The starting design was an antibody Fv modelled against primosomal replication protein N from Sphaerotilaceae. All structures and binding effects here are a prediction model's plausible guesses, and none was measured.

Target: MNRVLLTAQLLERAVMRYTPAGLPALDVRLAHASQVEHAGQARQVSMEIHATAIGDVALELGRLAVGTTAEFTGFLGKQRHGKGVMLHISAFVSSPQSPELN

Starting design: VH: EVQLLESGGGLVQPGGSLRLSCAASGFTFSSHLMSWVRQAPGKGLEWVSSIDEDGDEKYYADSVKGRFTISRDNSKNTLYLQMNSLRAEDTAVYYCARLAVLEEGGYPVMDVWGQGTTVTVSS VL: QAVLTQPASLSASPGASASLTCTLRSGLNVGKYNIYWYQQKPGSPPQYLLRYKSDSSKQQGSGVPSRFSGSKDASANAGILLISGLQSEDEADYYCMINENDSTVFGGGTKLTVL

Modelled complex:
């Protein structure tokens, strides 16, 4: 099984592209920060990760405002043009709004 | 006045090679995915190959993988199909097609087709 | 085990409706795909008609009359092209198409005769 659930902020969104099979595709950069339990202890986690979406999810992601936090579901796989790993986004759920102190 | 014009078809023996060209005009060629689609005499449409805007990604039908190579030269507004190791079953009219997204947030469709060029593979 | 199956021919009367089916093979779920439809008249290249995924995700080709519409029959695992108010000019070959991973696949086509 290869399934990732990640809460992250959309930092950066490339221009929409299309695969040769005519599917929309969108590359993004995400920021994650959280506190997790690891070996019974709290651990701070902070990272940026490259991600991509294909198909309807790419179109939906193209409408998500930069800076928005969302919960991403997907799997880890190879980057298209490199040796690294990226998140392949299968779905996401965004907050209706981001709370902010005035 | 968007136009696609295929050329390079002809009669060739099995095992031979041909290179097809598709000259594009009336639009920004480098902004569009392109496809080759073929149609054997009296038969239906068969997708052959597609290529993205800058030529980085190329997809092929299983029937032609390893024998055909799609390419493009955006400075010449031309799409190519190099066909090697030709077989009788490759006999067809070969169309080039432009893919376009006709509405914002939509999906690309083959909205413009050329008139085709005929390839005949016969002994 | 063709990916898309279309009946080879269909006949209908002028003014009637024709329902052209495009059945996906077992293992594919029609609900997940855009179904594209192309029309081809003798001696001419194909022309794009429409794309249908759902009532909220569909697109009519430029200049294509509203009497052409798309739908799906989930129980039959099929896309449907409906042509209402048939006219003699609708006599043509009709192809469905889907995109699947890194492939594009056409159906075998249906010859529509308007009698």
């Amino acid at each position: 099984m290869n399934r990732v659930l990640l809460t992250a902020q959309l930092l950066e969104r490339a221009v929409m592209r299309y695969t040769p099979a005519g599917l929309p595709a969108l590359d993004v950069r995400l920021a994650h920060a959280s506190q997790v339990e690891h070996a019974g202890q709290a651990r701070q986690v902070s990272m940026e990760i490259h991600a991509t979406a294909i198909g309807d999810v790419a179109l939906e992601l193209g409408r998500l405002a930069v800076g928005t936090t969302a919960e991403f579901t997907g799997f880890l796989g190879k980057q298209r043009h490199g040796k690294g790993v990226m998140l392949h986004i299968s779905a996401f759920v965004s907050s209706p709004q981001s709370p902010e102190l005035n | 006045e968007v136009q696609l014009l295929e050329s390079g078809g002809g009669l060739v023996q099995p095992g031979g090679s041909l290179r097809l060209s598709c000259a594009a005009s009336g639009f920004t060629f480098s902004s569009h995915l392109m496809s080759w689609v073929r149609q054997a005499p009296g038969k239906g449409l068969e997708w052959v190959s597609s290529i993205d805007e800058d030529g980085d990604e190329k997809y092929y039908a299983d029937s032609v993988k390893g024998r055909f190579t799609i390419s493009r030269d955006n400075s010449k507004n031309t799409l190519y199909l190099q066909m090697n190791s030709l077989r009788a079953e490759d006999t067809a009219v070969y169309y080039c097609a432009r893919l376009a997204v006709l509405e914002e947030g939509g999906y690309p469709v083959m909205d413009v087709w050329g008139q085709g060029t005929t390839v005949t593979v016969s002994s | 085990q063709a990916v898309l199956t279309q009946p080879a021919s269909l006949s209908a009367s002028p003014g009637a409706s024709a329902s052209l089916t495009c059945t996906l093979r077992s293992g594919l779920n029609v609900g997940k795909y855009n179904i594209y439809w192309y029309q081809q008249k003798p001696g001419s290249p194909p022309q794009y008609l429409l794309r249908y995924k759902s009532d909220s995700s569909k697109q009519q080709g430029s200049g294509v009359p509203s009497r052409f519409s798309g739908s799906k029959d989930a129980s039959a695992n099929a896309g449907i092209l409906l042509i209402s108010g048939l006219q003699s000019e609708d006599e043509a070959d009709y192809y469905c198409m889907i995109n699947e991973n890194d492939s594009t696949v056409f159906g075998g086509g249906t010859k529509l005769t308007v009698l």

H: and L: mark the binder's heavy and light chains, and unprefixed residues belong to the target. Numbering runs sequentially along each chain and follows no antibody scheme.

The Fv sat over the target's Pro20–Ala21 loop and its flanking strands. H:Leu33, H:Ser50 and H:Tyr59 gathered around Pro20, H:Val101 and H:Pro108 lay against Tyr18, and L:Asn99 hydrogen-bonded to the Ala21 backbone. H:Tyr107 and L:Lys53 reached Asp56 in a helix, while H:Glu57 paired with Arg17.

## Step 1: H:Asp52 and H:Tyr107

Leucine went in place of H:Asp52, which grazed Tyr18 and Pro20, and tryptophan in place of H:Tyr107, which rested on Pro24 and Leu59 and hydrogen-bonded to Asp56. The pair ranked far worse and was dropped. The complex could not be modelled reliably, so no contacts are available to explain why.

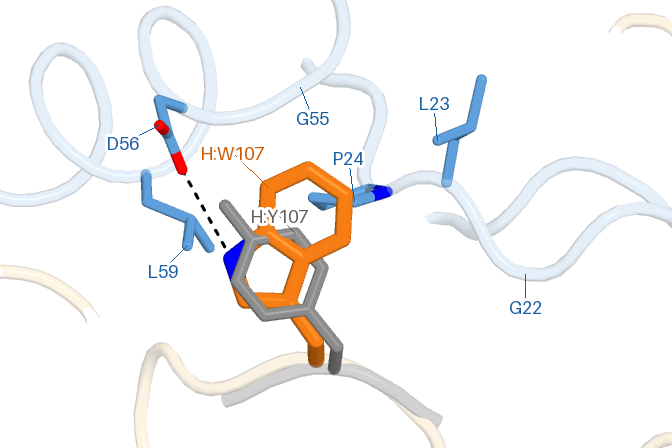
Tryptophan (orange) in place of H:Tyr107 (gray), with target residues including Pro24, Asp56 and Leu59 in blue. Throughout, dashed lines are the polar contacts of just the one model drawn; the text goes by what most predictions agree on, which may be fewer bonds.

## Step 2: L:Asn101

Glutamine was tried in place of L:Asn101, which brushed Ala21 and Leu23. The calculation favored it, and this variant became the template, the base for further mutations. Glutamine kept those light contacts and just reached Ile54, so its extra length may have helped.

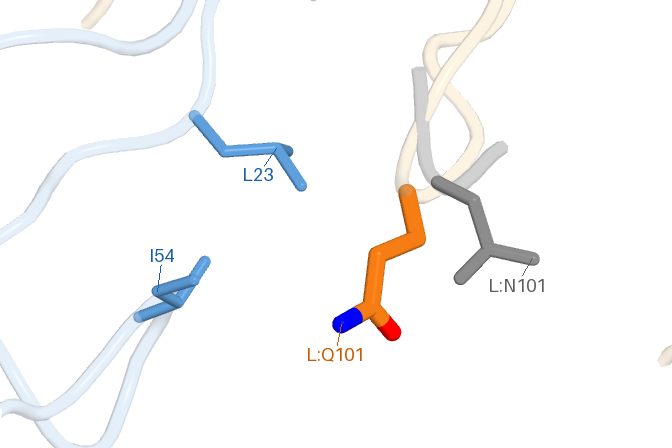
Glutamine in place of L:Asn101, with target Leu23 and Ile54.

## Step 3: L:Glu100

Leucine went in place of L:Glu100, also at the fringe of Ala21 and Leu23. This was predicted to strengthen binding and joined the template. Leucine itself made little contact, but L:Asn99 settled against Gly22 and Leu23, and H:Tyr107 gained a hydrogen bond to the Asp56 backbone. The benefit was probably indirect.

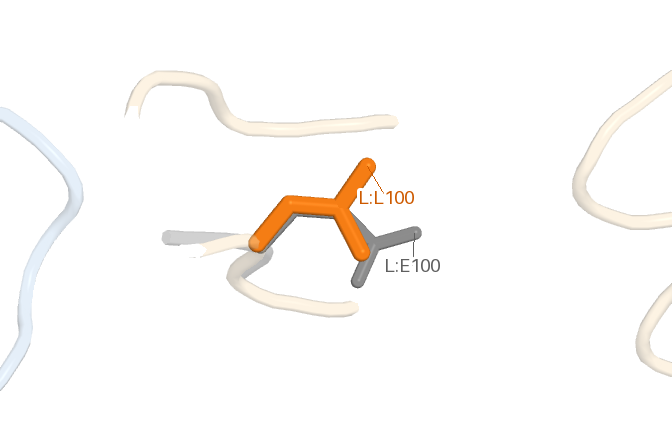
Leucine in place of L:Glu100, with no target residue near enough to draw.

## Step 4: H:Glu53

The mutation was glutamine in place of H:Glu53, which had no consistent contact with the target. The ranking hardly moved, and the template stayed. Glutamine made no lasting contact either, suggesting that this charge mattered little.

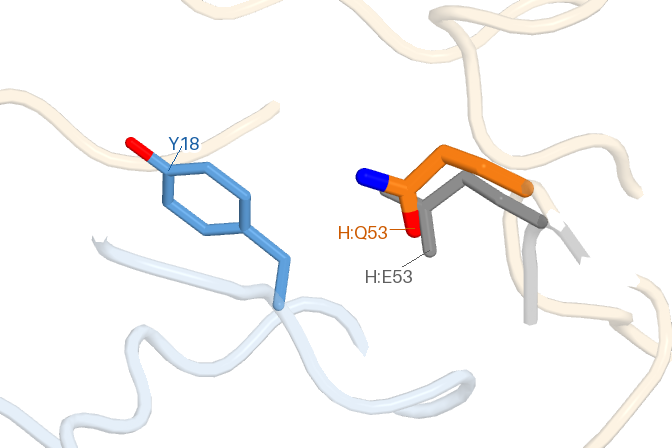
Glutamine in place of H:Glu53, with target Tyr18.

## Step 5: H:Ile51 and H:Tyr59

Tryptophan went in place of H:Ile51, which skimmed Pro20, and phenylalanine in place of H:Tyr59, which covered Thr19, Pro20 and Ala21. The calculation disfavored the pair, and it was set aside. Tryptophan still only skimmed Pro20, phenylalanine lost Thr19, and L:Asn99 left Gly22, although H:Asp52 moved onto Pro20. Either the added bulk or the missing hydroxyl could have been responsible.

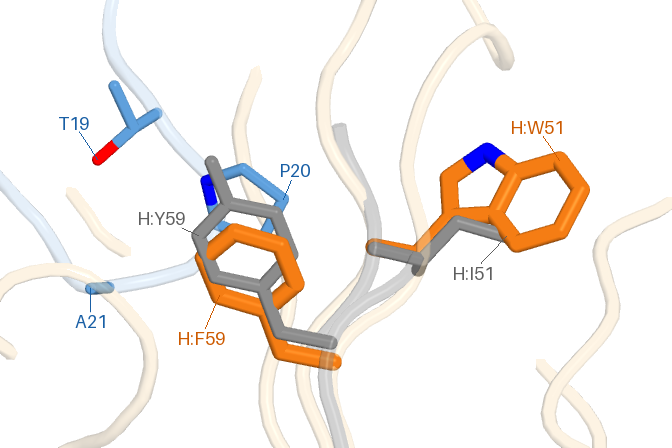
Phenylalanine in place of H:Tyr59 and tryptophan in place of H:Ile51, with target Thr19, Pro20 and Ala21.

## Step 6: L:Lys53

Glutamate was put in place of L:Lys53, the salt-bridge partner of Asp56. Predicted binding weakened sharply, so lysine stayed. The new carboxylate sat close to that of Asp56, presumably turning attraction into repulsion. H:Tyr107 also lost its bond to the Asp56 backbone, and a new bridge from H:Asp52 to Arg80 evidently did not compensate.

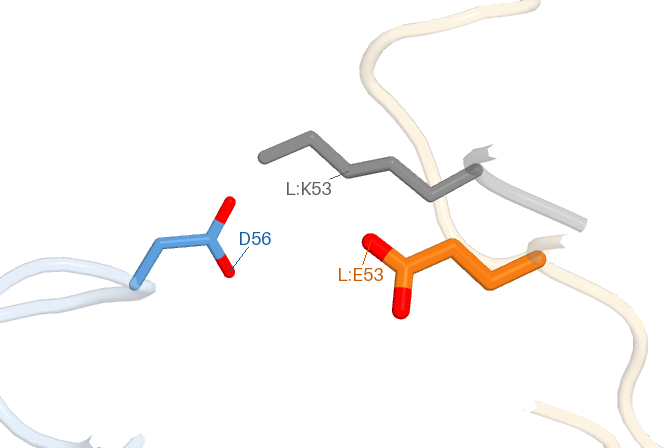
Glutamate in place of L:Lys53, with target Asp56.

## Step 7: H:Leu99 and L:Tyr36

This step put tryptophan in place of H:Leu99 and asparagine in place of L:Tyr36, both of which had only grazed Gly22. The combination was predicted to be advantageous, and both entered the template. Tryptophan pressed against Gly22, while asparagine had no steady contact. L:Asn99 traded packing for a hydrogen bond to the Gly22 backbone, L:Thr104 did the reverse at Ala21, and H:Leu33 shifted from Tyr18 to Thr19.

Glycine leaves its backbone open to a flat ring, and the smaller asparagine may have made room for one. Neither mutation was tested alone.

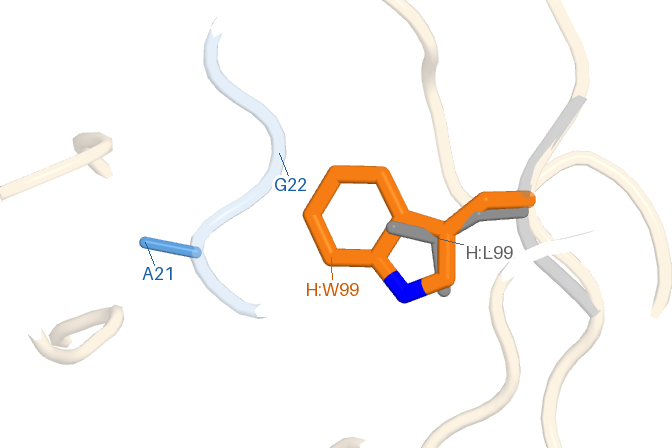
Tryptophan in place of H:Leu99, with target Ala21 and Gly22.

## Step 8: H:Asp52

Tyrosine was tried in place of H:Asp52, still in faint contact with Tyr18 and Pro20. It ranked worse and was not kept. The ring leaned on Arg17, H:Glu57 lost its bridge to that arginine, and L:Asn99 lost its bond to Gly22. A larger, uncharged residue may have disturbed these polar contacts.

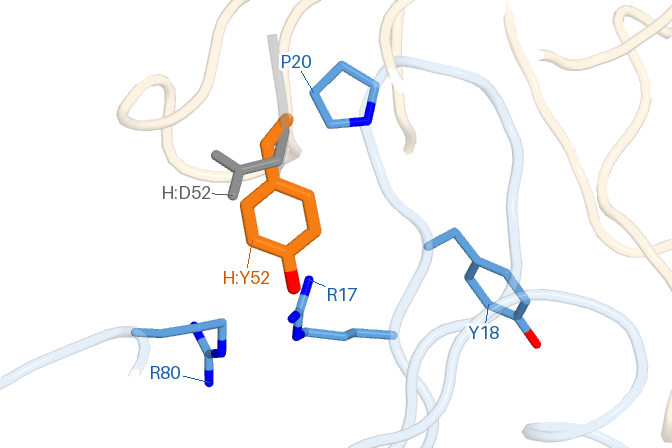
Tyrosine in place of H:Asp52, with target Arg17, Tyr18, Pro20 and Arg80.

## Step 9: L:Gln101

Tryptophan went in place of L:Gln101, which by now rested on Ile54. It was predicted to be tolerated without gain, so glutamine remained. Tryptophan also lay on Ile54. H:Glu57 lost its bridges to Arg17 and Arg80, and H:Tyr107 left Leu23, hinting that those contacts were dispensable or offset.

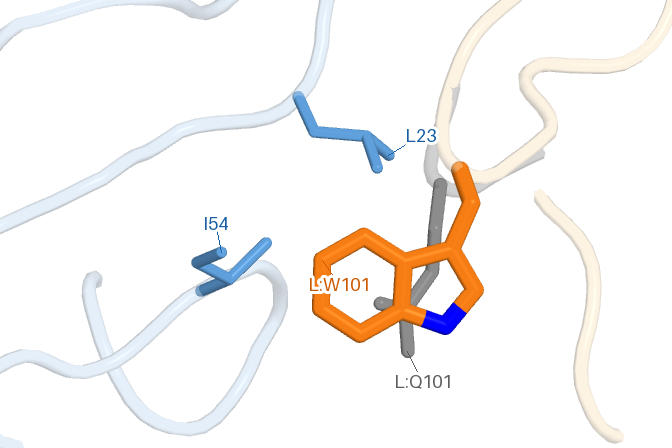
Tryptophan in place of L:Gln101, with target Leu23 and Ile54.

## Step 10: H:Tyr107 and L:Gln101

Methionine in place of H:Tyr107 accompanied tryptophan in place of L:Gln101, the neighbor of Ile54. The tyrosine had touched Leu23, Pro24, Gly55 and Leu59 and bonded to the side chain and backbone of Asp56. The variant was disfavored by the calculation and discarded.

Methionine kept only Pro24 and Leu59, and tryptophan slipped off Ile54. Since the tryptophan alone had been neutral, losing tyrosine's ring and hydroxyl was the likelier cause.

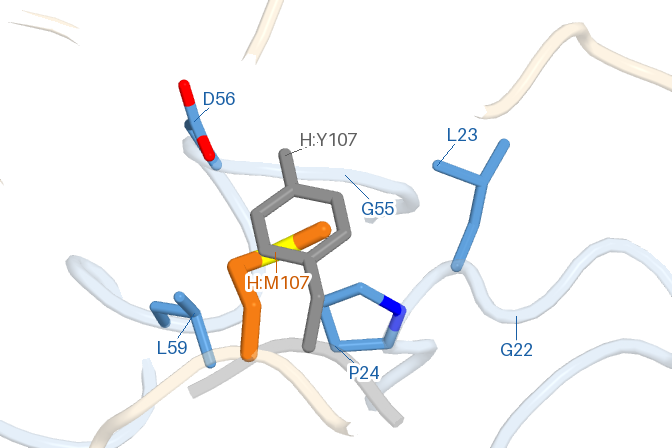
Methionine in place of H:Tyr107, with target residues including Pro24, Asp56 and Leu59.

## Step 11: L:Asp102

Asparagine was put in place of L:Asp102, which just reached Ala21. The calculation was indifferent, and the template stood. Asparagine stayed equally peripheral, which probably explains the result, and the H:Glu57 bridge to Arg80 vanished without apparent cost.

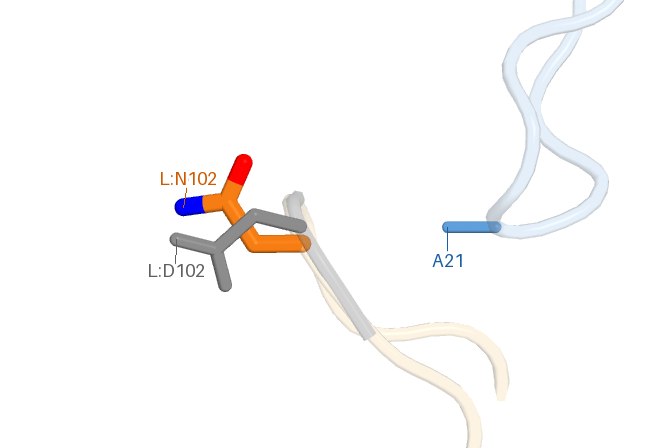
Asparagine in place of L:Asp102, with target Ala21.

## Step 12: H:Gly106

Aspartate went in place of H:Gly106, which lightly touched Tyr18, Pro24 and Leu59. It ranked level with the template and was not adopted. The same faint contacts persisted, and H:Asp56 met His81. There seemed to be room for a side chain but little for aspartate to engage.

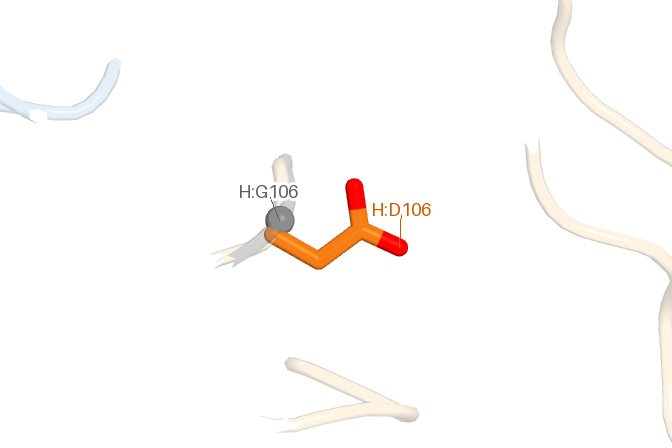
Aspartate in place of H:Gly106, with no target residue close enough to show.

## Step 13: L:Asn99

Tryptophan was tried in place of L:Asn99, which hydrogen-bonded to the backbones of Ala21 and Gly22 and lay against Leu23. This was predicted to be severely damaging, and asparagine was retained. Tryptophan kept the Gly22 bond and covered Gly22 and Leu23, but lost the Ala21 bond. L:Thr104 picked up a bond there, while H:Tyr107 lost Leu23. A compact amide probably fitted this backbone better than a bulky indole.

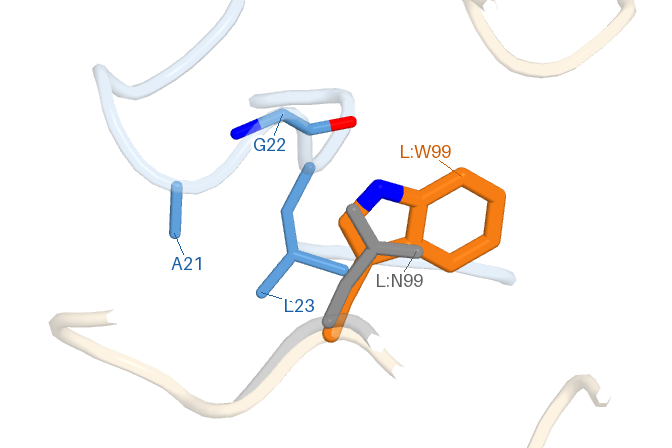
Tryptophan in place of L:Asn99, with target Ala21, Gly22 and Leu23.

## Step 14: H:Val101 and H:Tyr107

Threonine went in place of H:Val101, which sat against Tyr18, and arginine in place of H:Tyr107, which spanned Pro24 and the Asp56 helix. Together they were predicted to weaken binding, and neither was kept. Threonine only grazed Tyr18. Arginine held Pro24 and formed a salt bridge with Asp56 but gave up Leu23, Gly55 and Leu59. Lost packing at either position may have outweighed the new charge pair.

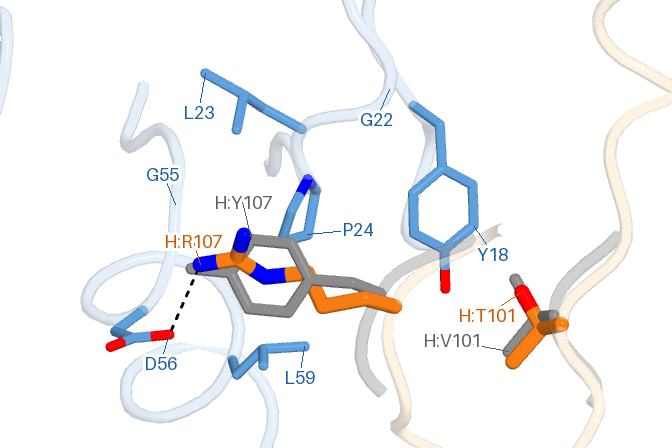
Arginine in place of H:Tyr107 and threonine in place of H:Val101, with target residues including Tyr18, Pro24 and Asp56.

## Step 15: H:Tyr59 and H:Pro108

Phenylalanine was put in place of H:Tyr59, which lay over Pro20 and Ala21, and methionine in place of H:Pro108, which met Tyr18 and Gly22. The variant ranked far worse, leaving the template unchanged. Both positions kept their partners, and methionine added a backbone hydrogen bond with Gly22. However, L:Asn99 lost its own Gly22 bond, H:Leu33 lost Thr19, and H:Glu57 lost Arg17. These changes hardly explain so large a drop, though removing proline may have loosened the loop.

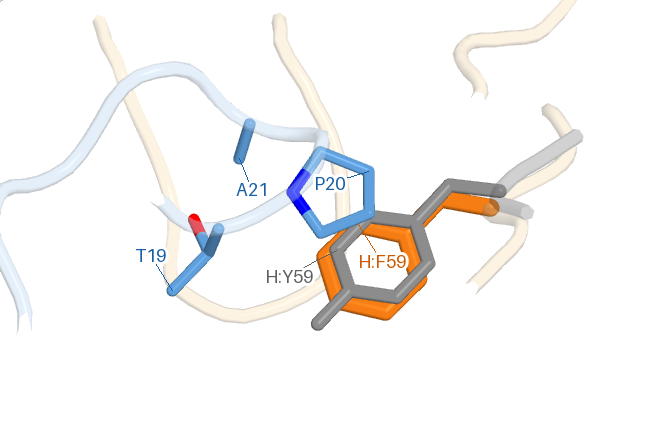
Phenylalanine in place of H:Tyr59, with target Thr19, Pro20 and Ala21.

## Step 16: H:Tyr107 and L:Lys53

Aspartate went in place of H:Tyr107 and histidine in place of L:Lys53, which had held Asp56 by hydrogen bonding and a salt bridge, respectively. The calculation strongly disfavored the pair, and it was dropped. Aspartate merely brushed Tyr18, Gly22 and Pro24, while histidine made no stable contact. Losing the hold on the helix was the likely cause.

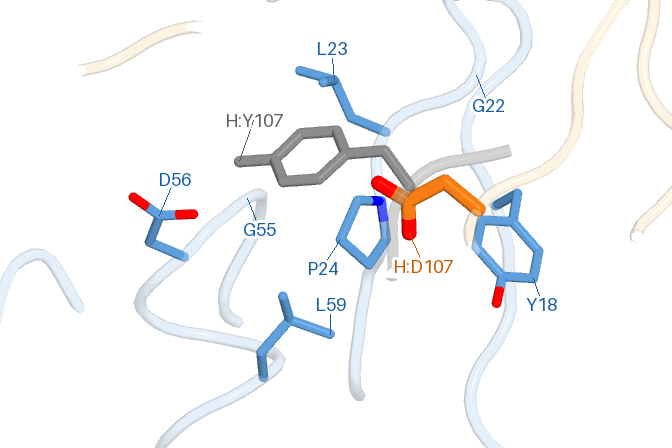
Aspartate in place of H:Tyr107, with target residues including Tyr18, Pro24 and Asp56.

## The resulting design

The best design was the template from step 7: VH: EVQLLESGGGLVQPGGSLRLSCAASGFTFSSHLMSWVRQAPGKGLEWVSSIDEDGDEKYYADSVKGRFTISRDNSKNTLYLQMNSLRAEDTAVYYCARWAVLEEGGYPVMDVWGQGTTVTVSS VL: QAVLTQPASLSASPGASASLTCTLRSGLNVGKYNINWYQQKPGSPPQYLLRYKSDSSKQQGSGVPSRFSGSKDASANAGILLISGLQSEDEADYYCMINLQDSTVFGGGTKLTVL

It carried glutamine in place of L:Asn101, leucine in place of L:Glu100, tryptophan in place of H:Leu99 and asparagine in place of L:Tyr36. It ranked far better than the start, and its interface was predicted with confidence.

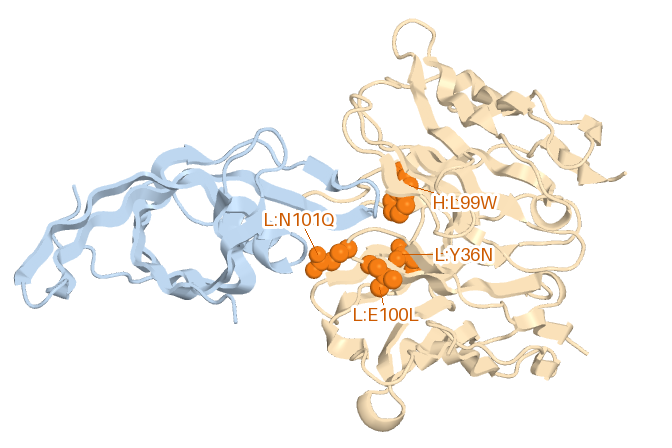
The whole final complex, with the target pale blue, the binder pale orange and the side chains that differ from the start as orange spheres.

## What this target wants

The predictions favored a close fit around Pro20 to Gly22, with a small hydrogen-bonding amide at L:99 and a broad ring at H:99, the latter alongside a smaller residue at L:36. At the helix, they favored a positive lysine at L:53 facing Asp56 and a tyrosine at H:107, which offered both nonpolar packing and hydrogen bonding. At the edge, leucine was preferred to glutamate at L:100, and L:101 did best with enough length to reach Ile54.

The calculations argued against negative charge beside Asp56, bulky rings at L:99 or H:52, and replacing H:Tyr107, although it was never changed alone. H:Ile51, H:Tyr59, H:Val101 and H:Pro108 also looked safest left as they were, again on evidence from paired mutations only.